Interviewer: An arginine juts from a helix beside a largely hydrophobic site on the target, a universal stress family protein from Veillonellaceae.

The target sequence is: MIMLDYKRILVPYDGSEYAKRALDRAVSVARCCDGAKLFIATVSRPMPPMEKIAREKAYVFDADKKEPEKKDPGQVILDDSEKLIPEDIPHELIFRVGNPGSVLLDLSFEKNCDLVIMGNRGRGALKSLFMGSVSSHLASNVKCPILIIK

The starting minibinder is: DPFVYTIENENGEPFQVLYIIEDEELLEKMLSRVNFSESMRKFLREVVKEDPIEILIPKEYLKNQ

How do they meet?

Designer: The binder's third strand pairs with the target strand at I146 and I148, its second helix lies against that arginine, R25, and its first two strands reach target F130 and L126. All structures and outcomes here are computed from predicted interfaces, not measured.

Interviewer: What does the binder substitution E10D do?

Designer: It is predicted to be tolerated. Either acidic side chain only grazes target S140 and N141 from this loop. The starting sequence remains the working design, which changes only with an improvement.

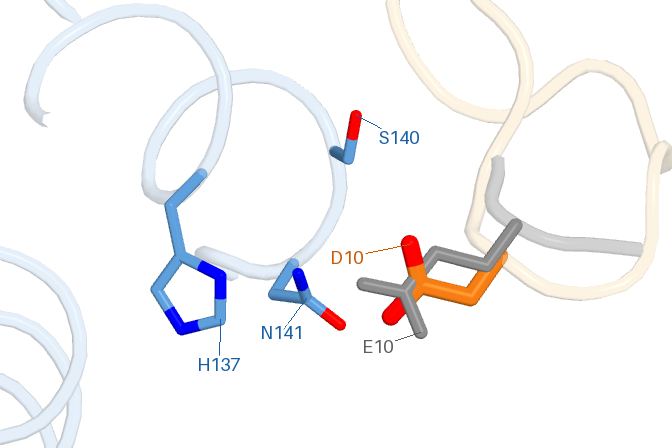
E10D near target H137, S140 and N141, with the old side chain gray, the new one orange and target residues blue. Only one of the repeated predictions is pictured each time, with dashes for its possible hydrogen bonds; only those that persist from model to model count as bonds in the text.

Interviewer: And I7L, in the first strand?

Designer: The modelled interaction gets weaker. Both isomers rest against target F130, so the contacts leave this unexplained. Isoleucine's branching near the backbone may suit a strand better.

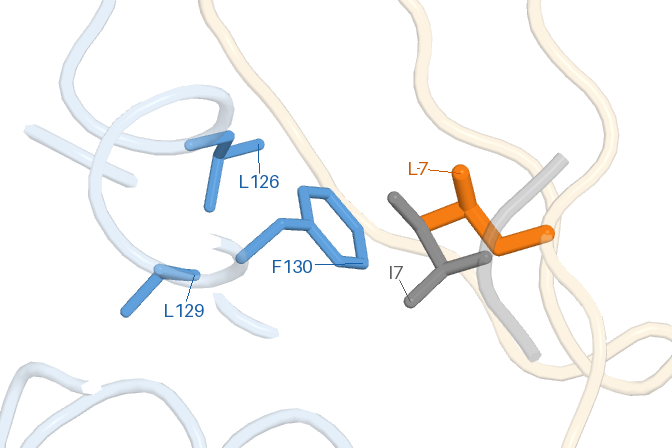
I7L beside target L126, L129 and F130.

Interviewer: What about V47Y, in the second helix?

Designer: The predicted effect is positive. Valine touches target R25, while tyrosine also reaches I149, suggesting that the larger ring bridges the target's helix and strand. V47Y enters the working design.

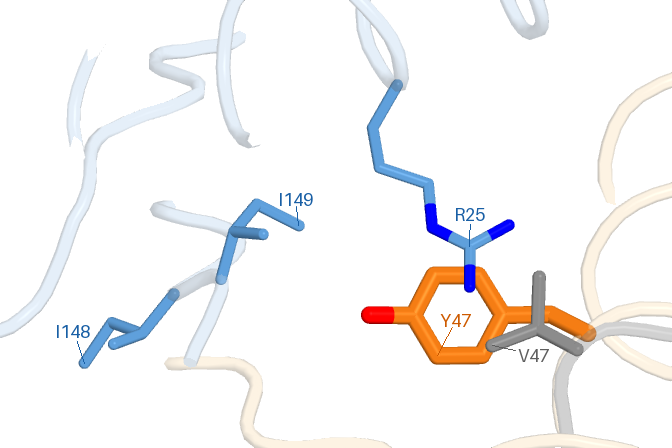
V47Y with target R25, I148 and I149.

Interviewer: How does Y61L fare?

Designer: The prediction hardly changes. This loop residue loses its hydrogen bond to the backbone of target K143 but still lies against L4 and P145. Hydrophobic contact seems sufficient here.

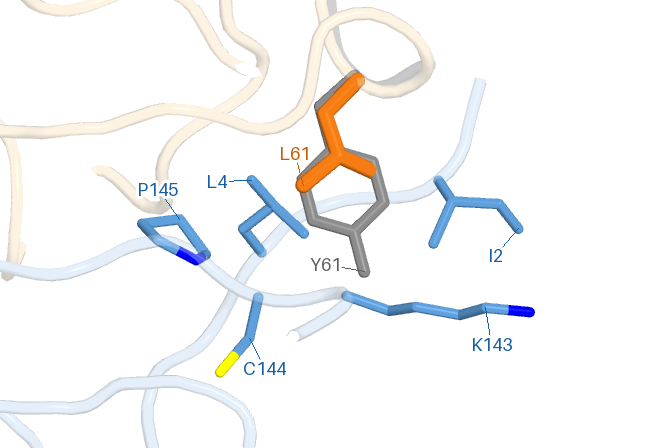
Y61L among target L4, K143 and P145.

Interviewer: What happens with Y47Q?

Designer: It is predicted to be damaging. Glutamine hydrogen-bonds to target R25 but gives up the ring's packing against R25 and I149, apparently a poor exchange. Tyrosine stays.

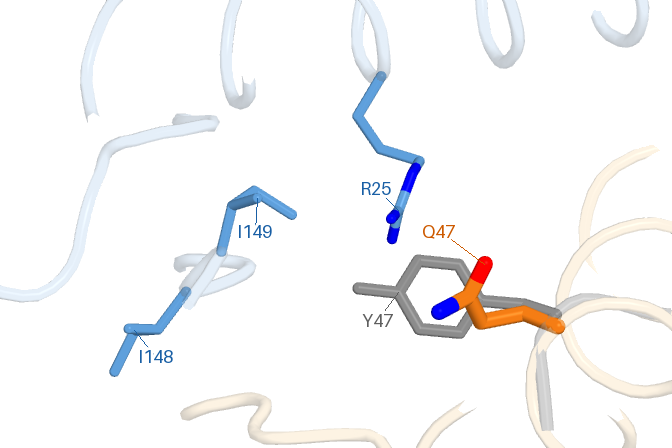
Y47Q facing target R25 and I149.

Interviewer: And S39K, on the same helix?

Designer: The predicted effect is neutral. A hydrogen bond to the backbone of target C32 gives way to packing against C32 and a salt bridge with D34. These may roughly cancel, and serine is retained.

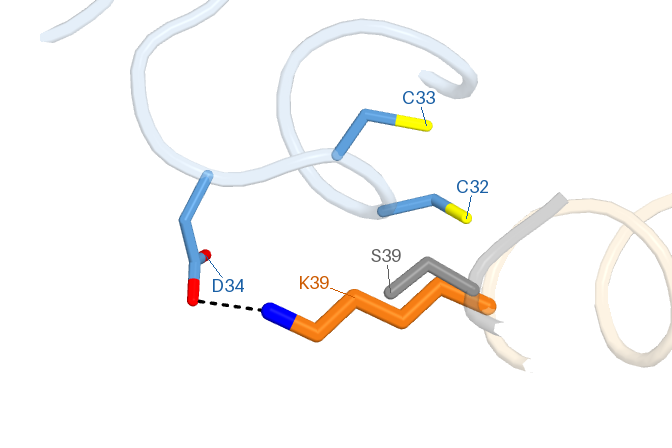
S39K alongside target C32, C33 and D34.

Interviewer: What comes of N35G?

Designer: It is tolerated in the prediction. The binder loop loses contact with target M1 and M3, but its backbone hydrogen bond to L4, which needs no side chain, survives. The substitution is not carried forward.

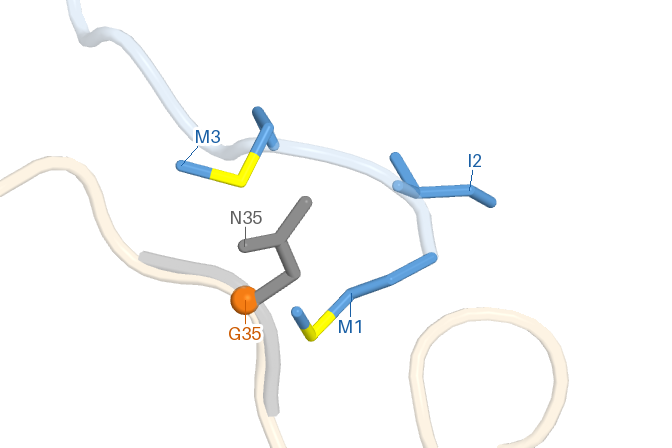
N35G near target M1, I2 and M3.

Interviewer: How about F43W, in the second helix?

Designer: The modelled interaction gets stronger. Tryptophan keeps phenylalanine's contacts with target V29 and C32, adds R25, and hydrogen-bonds to S28. A broad ring with an NH donor plausibly suits this partly polar surface. F43W joins V47Y in the working design.

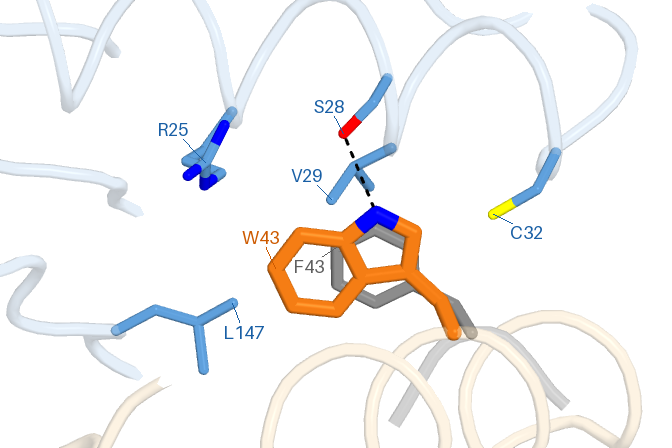
F43W against target R25, S28, V29 and C32.

Interviewer: What does I20T do in the second strand?

Designer: Its predicted effect is negative. Neither residue has a lasting target contact, yet the binder shifts, and its F36 and M40 lose target Y6 and V29 respectively, while other contacts form. Isoleucine may support the binder's own fold.

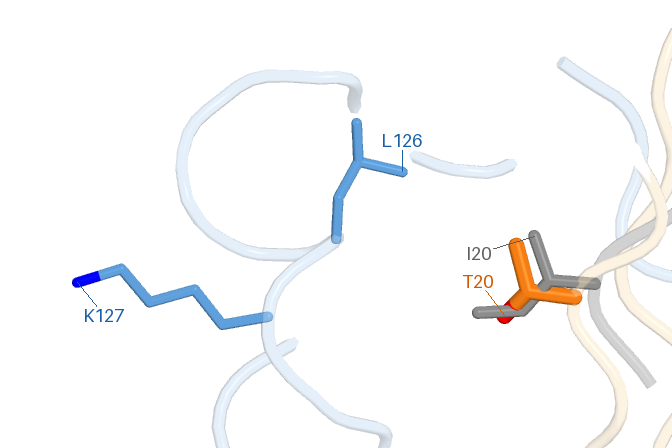
I20T with target L126 and K127.

Interviewer: And P52S, in the loop before the third strand?

Designer: It is predicted to be severely damaging. Proline rests against target K150, whereas the serine variant cannot be placed reliably. Proline's rigidity may position the strand for pairing.

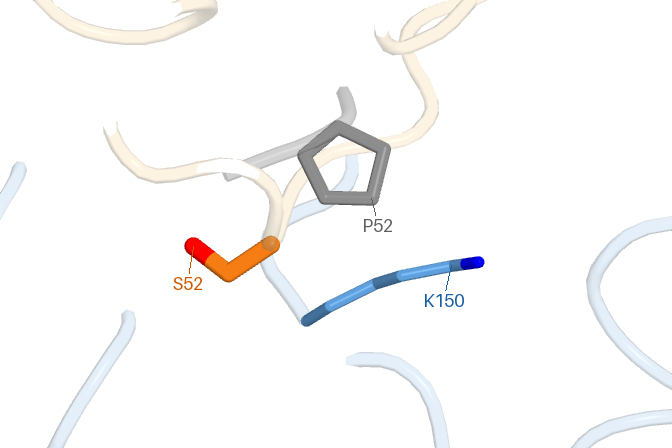
P52S, overlaid on the earlier design's pose, near target K150.

Interviewer: What about E60R?

Designer: The modelled interaction gets much weaker. This loop glutamate only brushes target K143, and with arginine no dependable arrangement emerges. Repulsion from that lysine is possible, though so faint a contact cannot establish the cause.

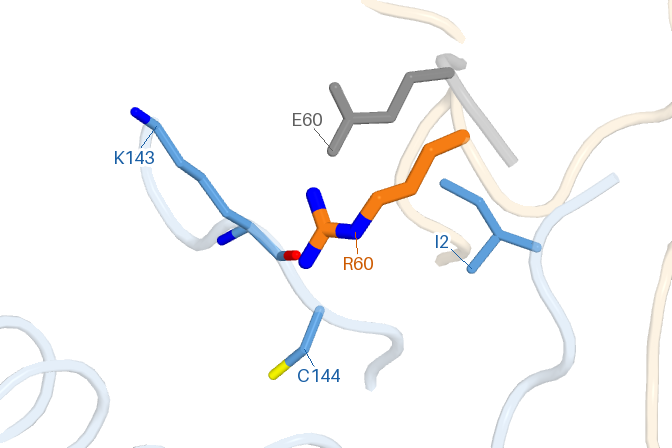
E60R, overlaid on the earlier design's pose, near target I2, K143 and C144.

Interviewer: How does the round with D51P go?

Designer: The predicted effect is strongly negative. Aspartate forms a salt bridge with target R25, and the proline variant's placement is uncertain. Either the lost charge or a constrained loop backbone could be responsible.

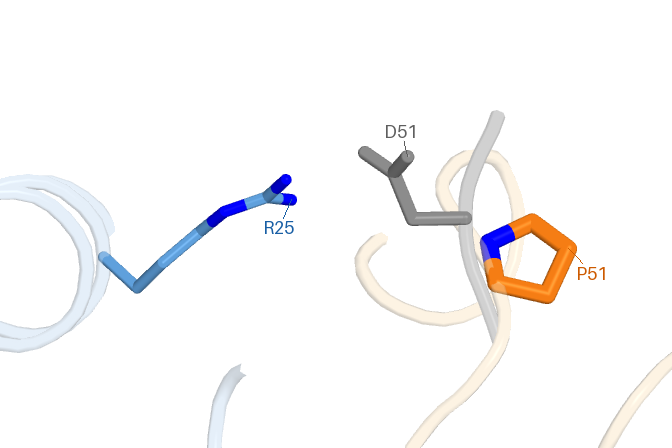
D51P beside target R25.

Interviewer: What does Y61E bring?

Designer: A much weaker modelled interaction. Glutamate touches target P145 but loses tyrosine's packing against I2 and L4 and its hydrogen bond to the K143 backbone. Since leucine is tolerated without that bond, putting charge in place of hydrophobic surface is the likelier problem.

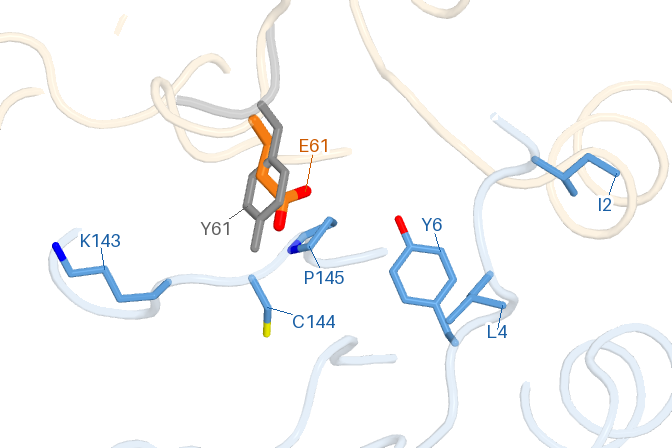
Y61E among target I2, L4, K143 and P145.

Interviewer: And F15I, in the second strand?

Designer: That is predicted to be tolerated. Isoleucine keeps contact with target S140 and loses N141, so the ring seems dispensable in this pose. With no gain, phenylalanine stays.

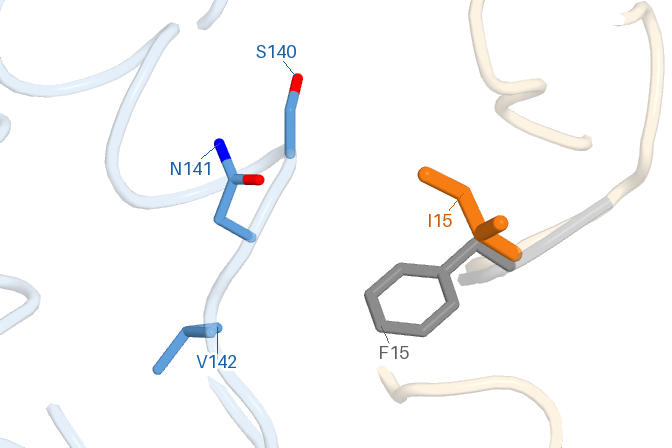
F15I next to target S140, N141 and V142.

Interviewer: What happens with Y47K?

Designer: It is predicted to be highly damaging. Tyrosine spans target R25 and I149, while the lysine variant has no trustworthy pose. Losing the ring and bringing positive charge near arginine probably both hurt.

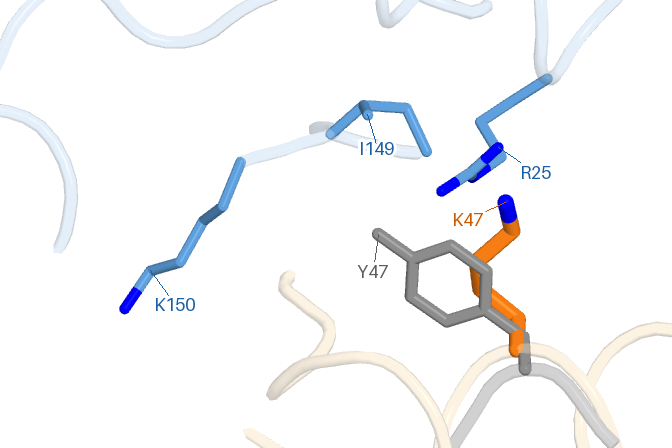
Y47K, overlaid on the earlier design's pose, with target R25, I149 and K150.

Interviewer: How about L56W, in the third strand?

Designer: The predicted effect is negative. Tryptophan keeps leucine's contacts with target A139 and I146, including the backbone pairing, and adds M131 and I148. However, binder I57 loses target P145, and binder Y61 loses target I2 and its bond to K143. The extra bulk may dislodge its neighbours.

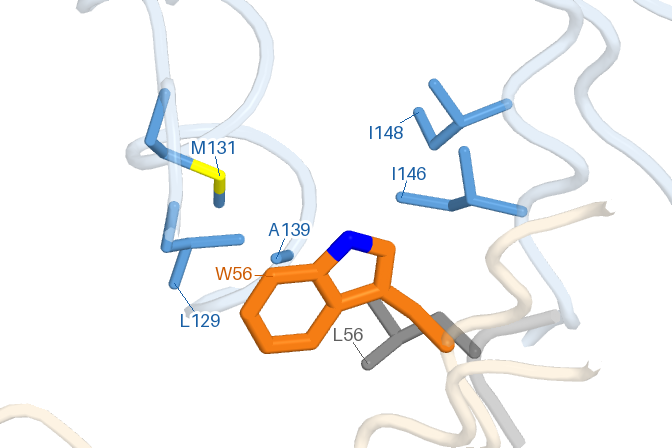
L56W amid target M131, A139, I146 and I148.

Interviewer: And Q16M, in the second strand?

Designer: It is predicted to be advantageous. Glutamine hydrogen-bonds to the target backbone at A139 and V142, whereas methionine nestles against the hydrophobic F130 and V142. The binder shifts: its I7 reaches target M131, its E8 pairs with the backbone of G132, and its N9 meets S136, although its F15 leaves S140 and N141. The gain may reflect this whole rearrangement. Q16M is kept.

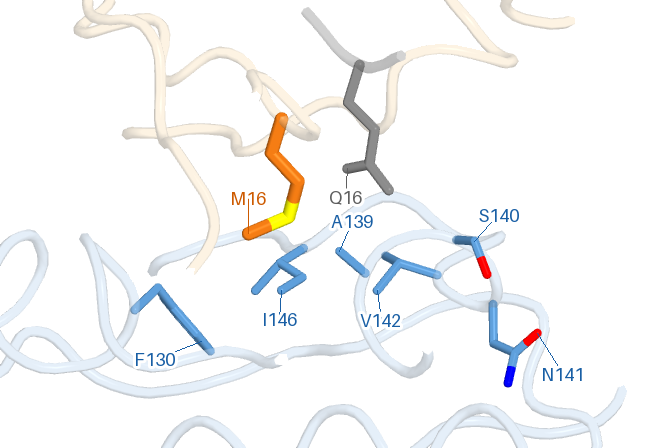
Q16M with target F130, A139 and V142.

Interviewer: What does Y47N do?

Designer: The modelled interaction becomes far weaker. Asparagine scarcely reaches target R25 and misses I149. Farther away, binder I7, E8 and M16 lose their respective contacts with target M131, G132 and F130, suggesting that tyrosine steadies the whole pose.

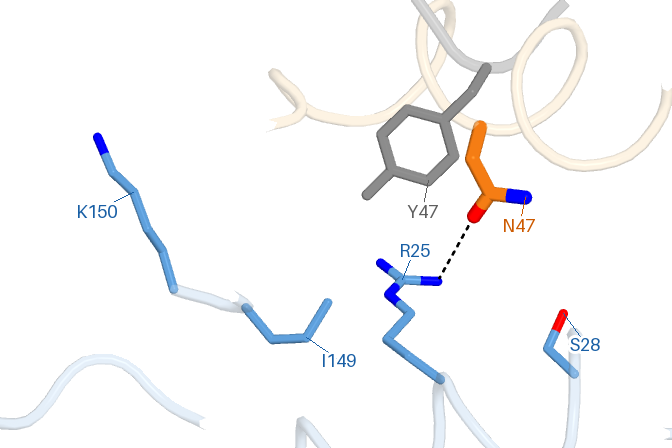
Y47N near target R25, S28 and I149.

Interviewer: Which design comes out best overall?

Designer: The one carrying V47Y+F43W+Q16M. Its modelled interaction is far stronger than the starting design's, and its interface is predicted with confidence.

Its sequence is: DPFVYTIENENGEPFMVLYIIEDEELLEKMLSRVNFSESMRKWLREYVKEDPIEILIPKEYLKNQ

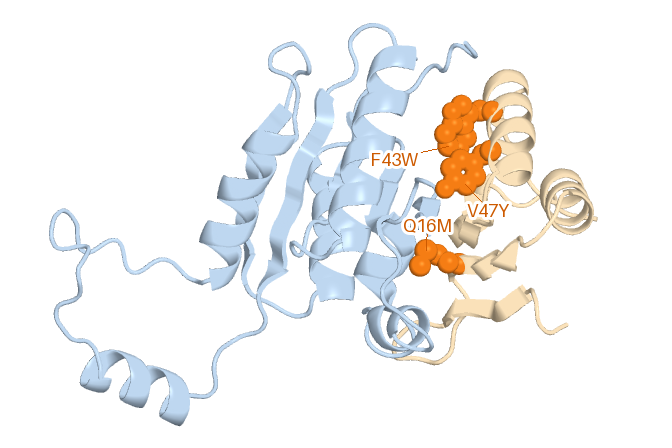
The final complex, with the target pale blue, the binder pale orange and the side chains changed by Q16M+F43W+V47Y as orange spheres.

Interviewer: So what does this target want from a binder?

Designer: The predictions favor a paired strand with hydrophobic packing on either side. Binder E54 and L56 make backbone hydrogen bonds to target I148 and I146. On one side, large aromatics do best: tryptophan at binder position 43 against target R25, V29 and L147, and tyrosine at 47 across target R25 and I149. On the other, isoleucine at binder position 7 and methionine at 16 cover target F130.

Within the binder, they also favor keeping I20, D51, P52 and E60, with tyrosine or leucine at 61. They disfavor glutamine, asparagine or lysine at 47, arginine at 60, glutamate at 61 and leucine at 7. At 56, the moderately sized leucine is preferred to tryptophan, even though the larger ring touches more of the target.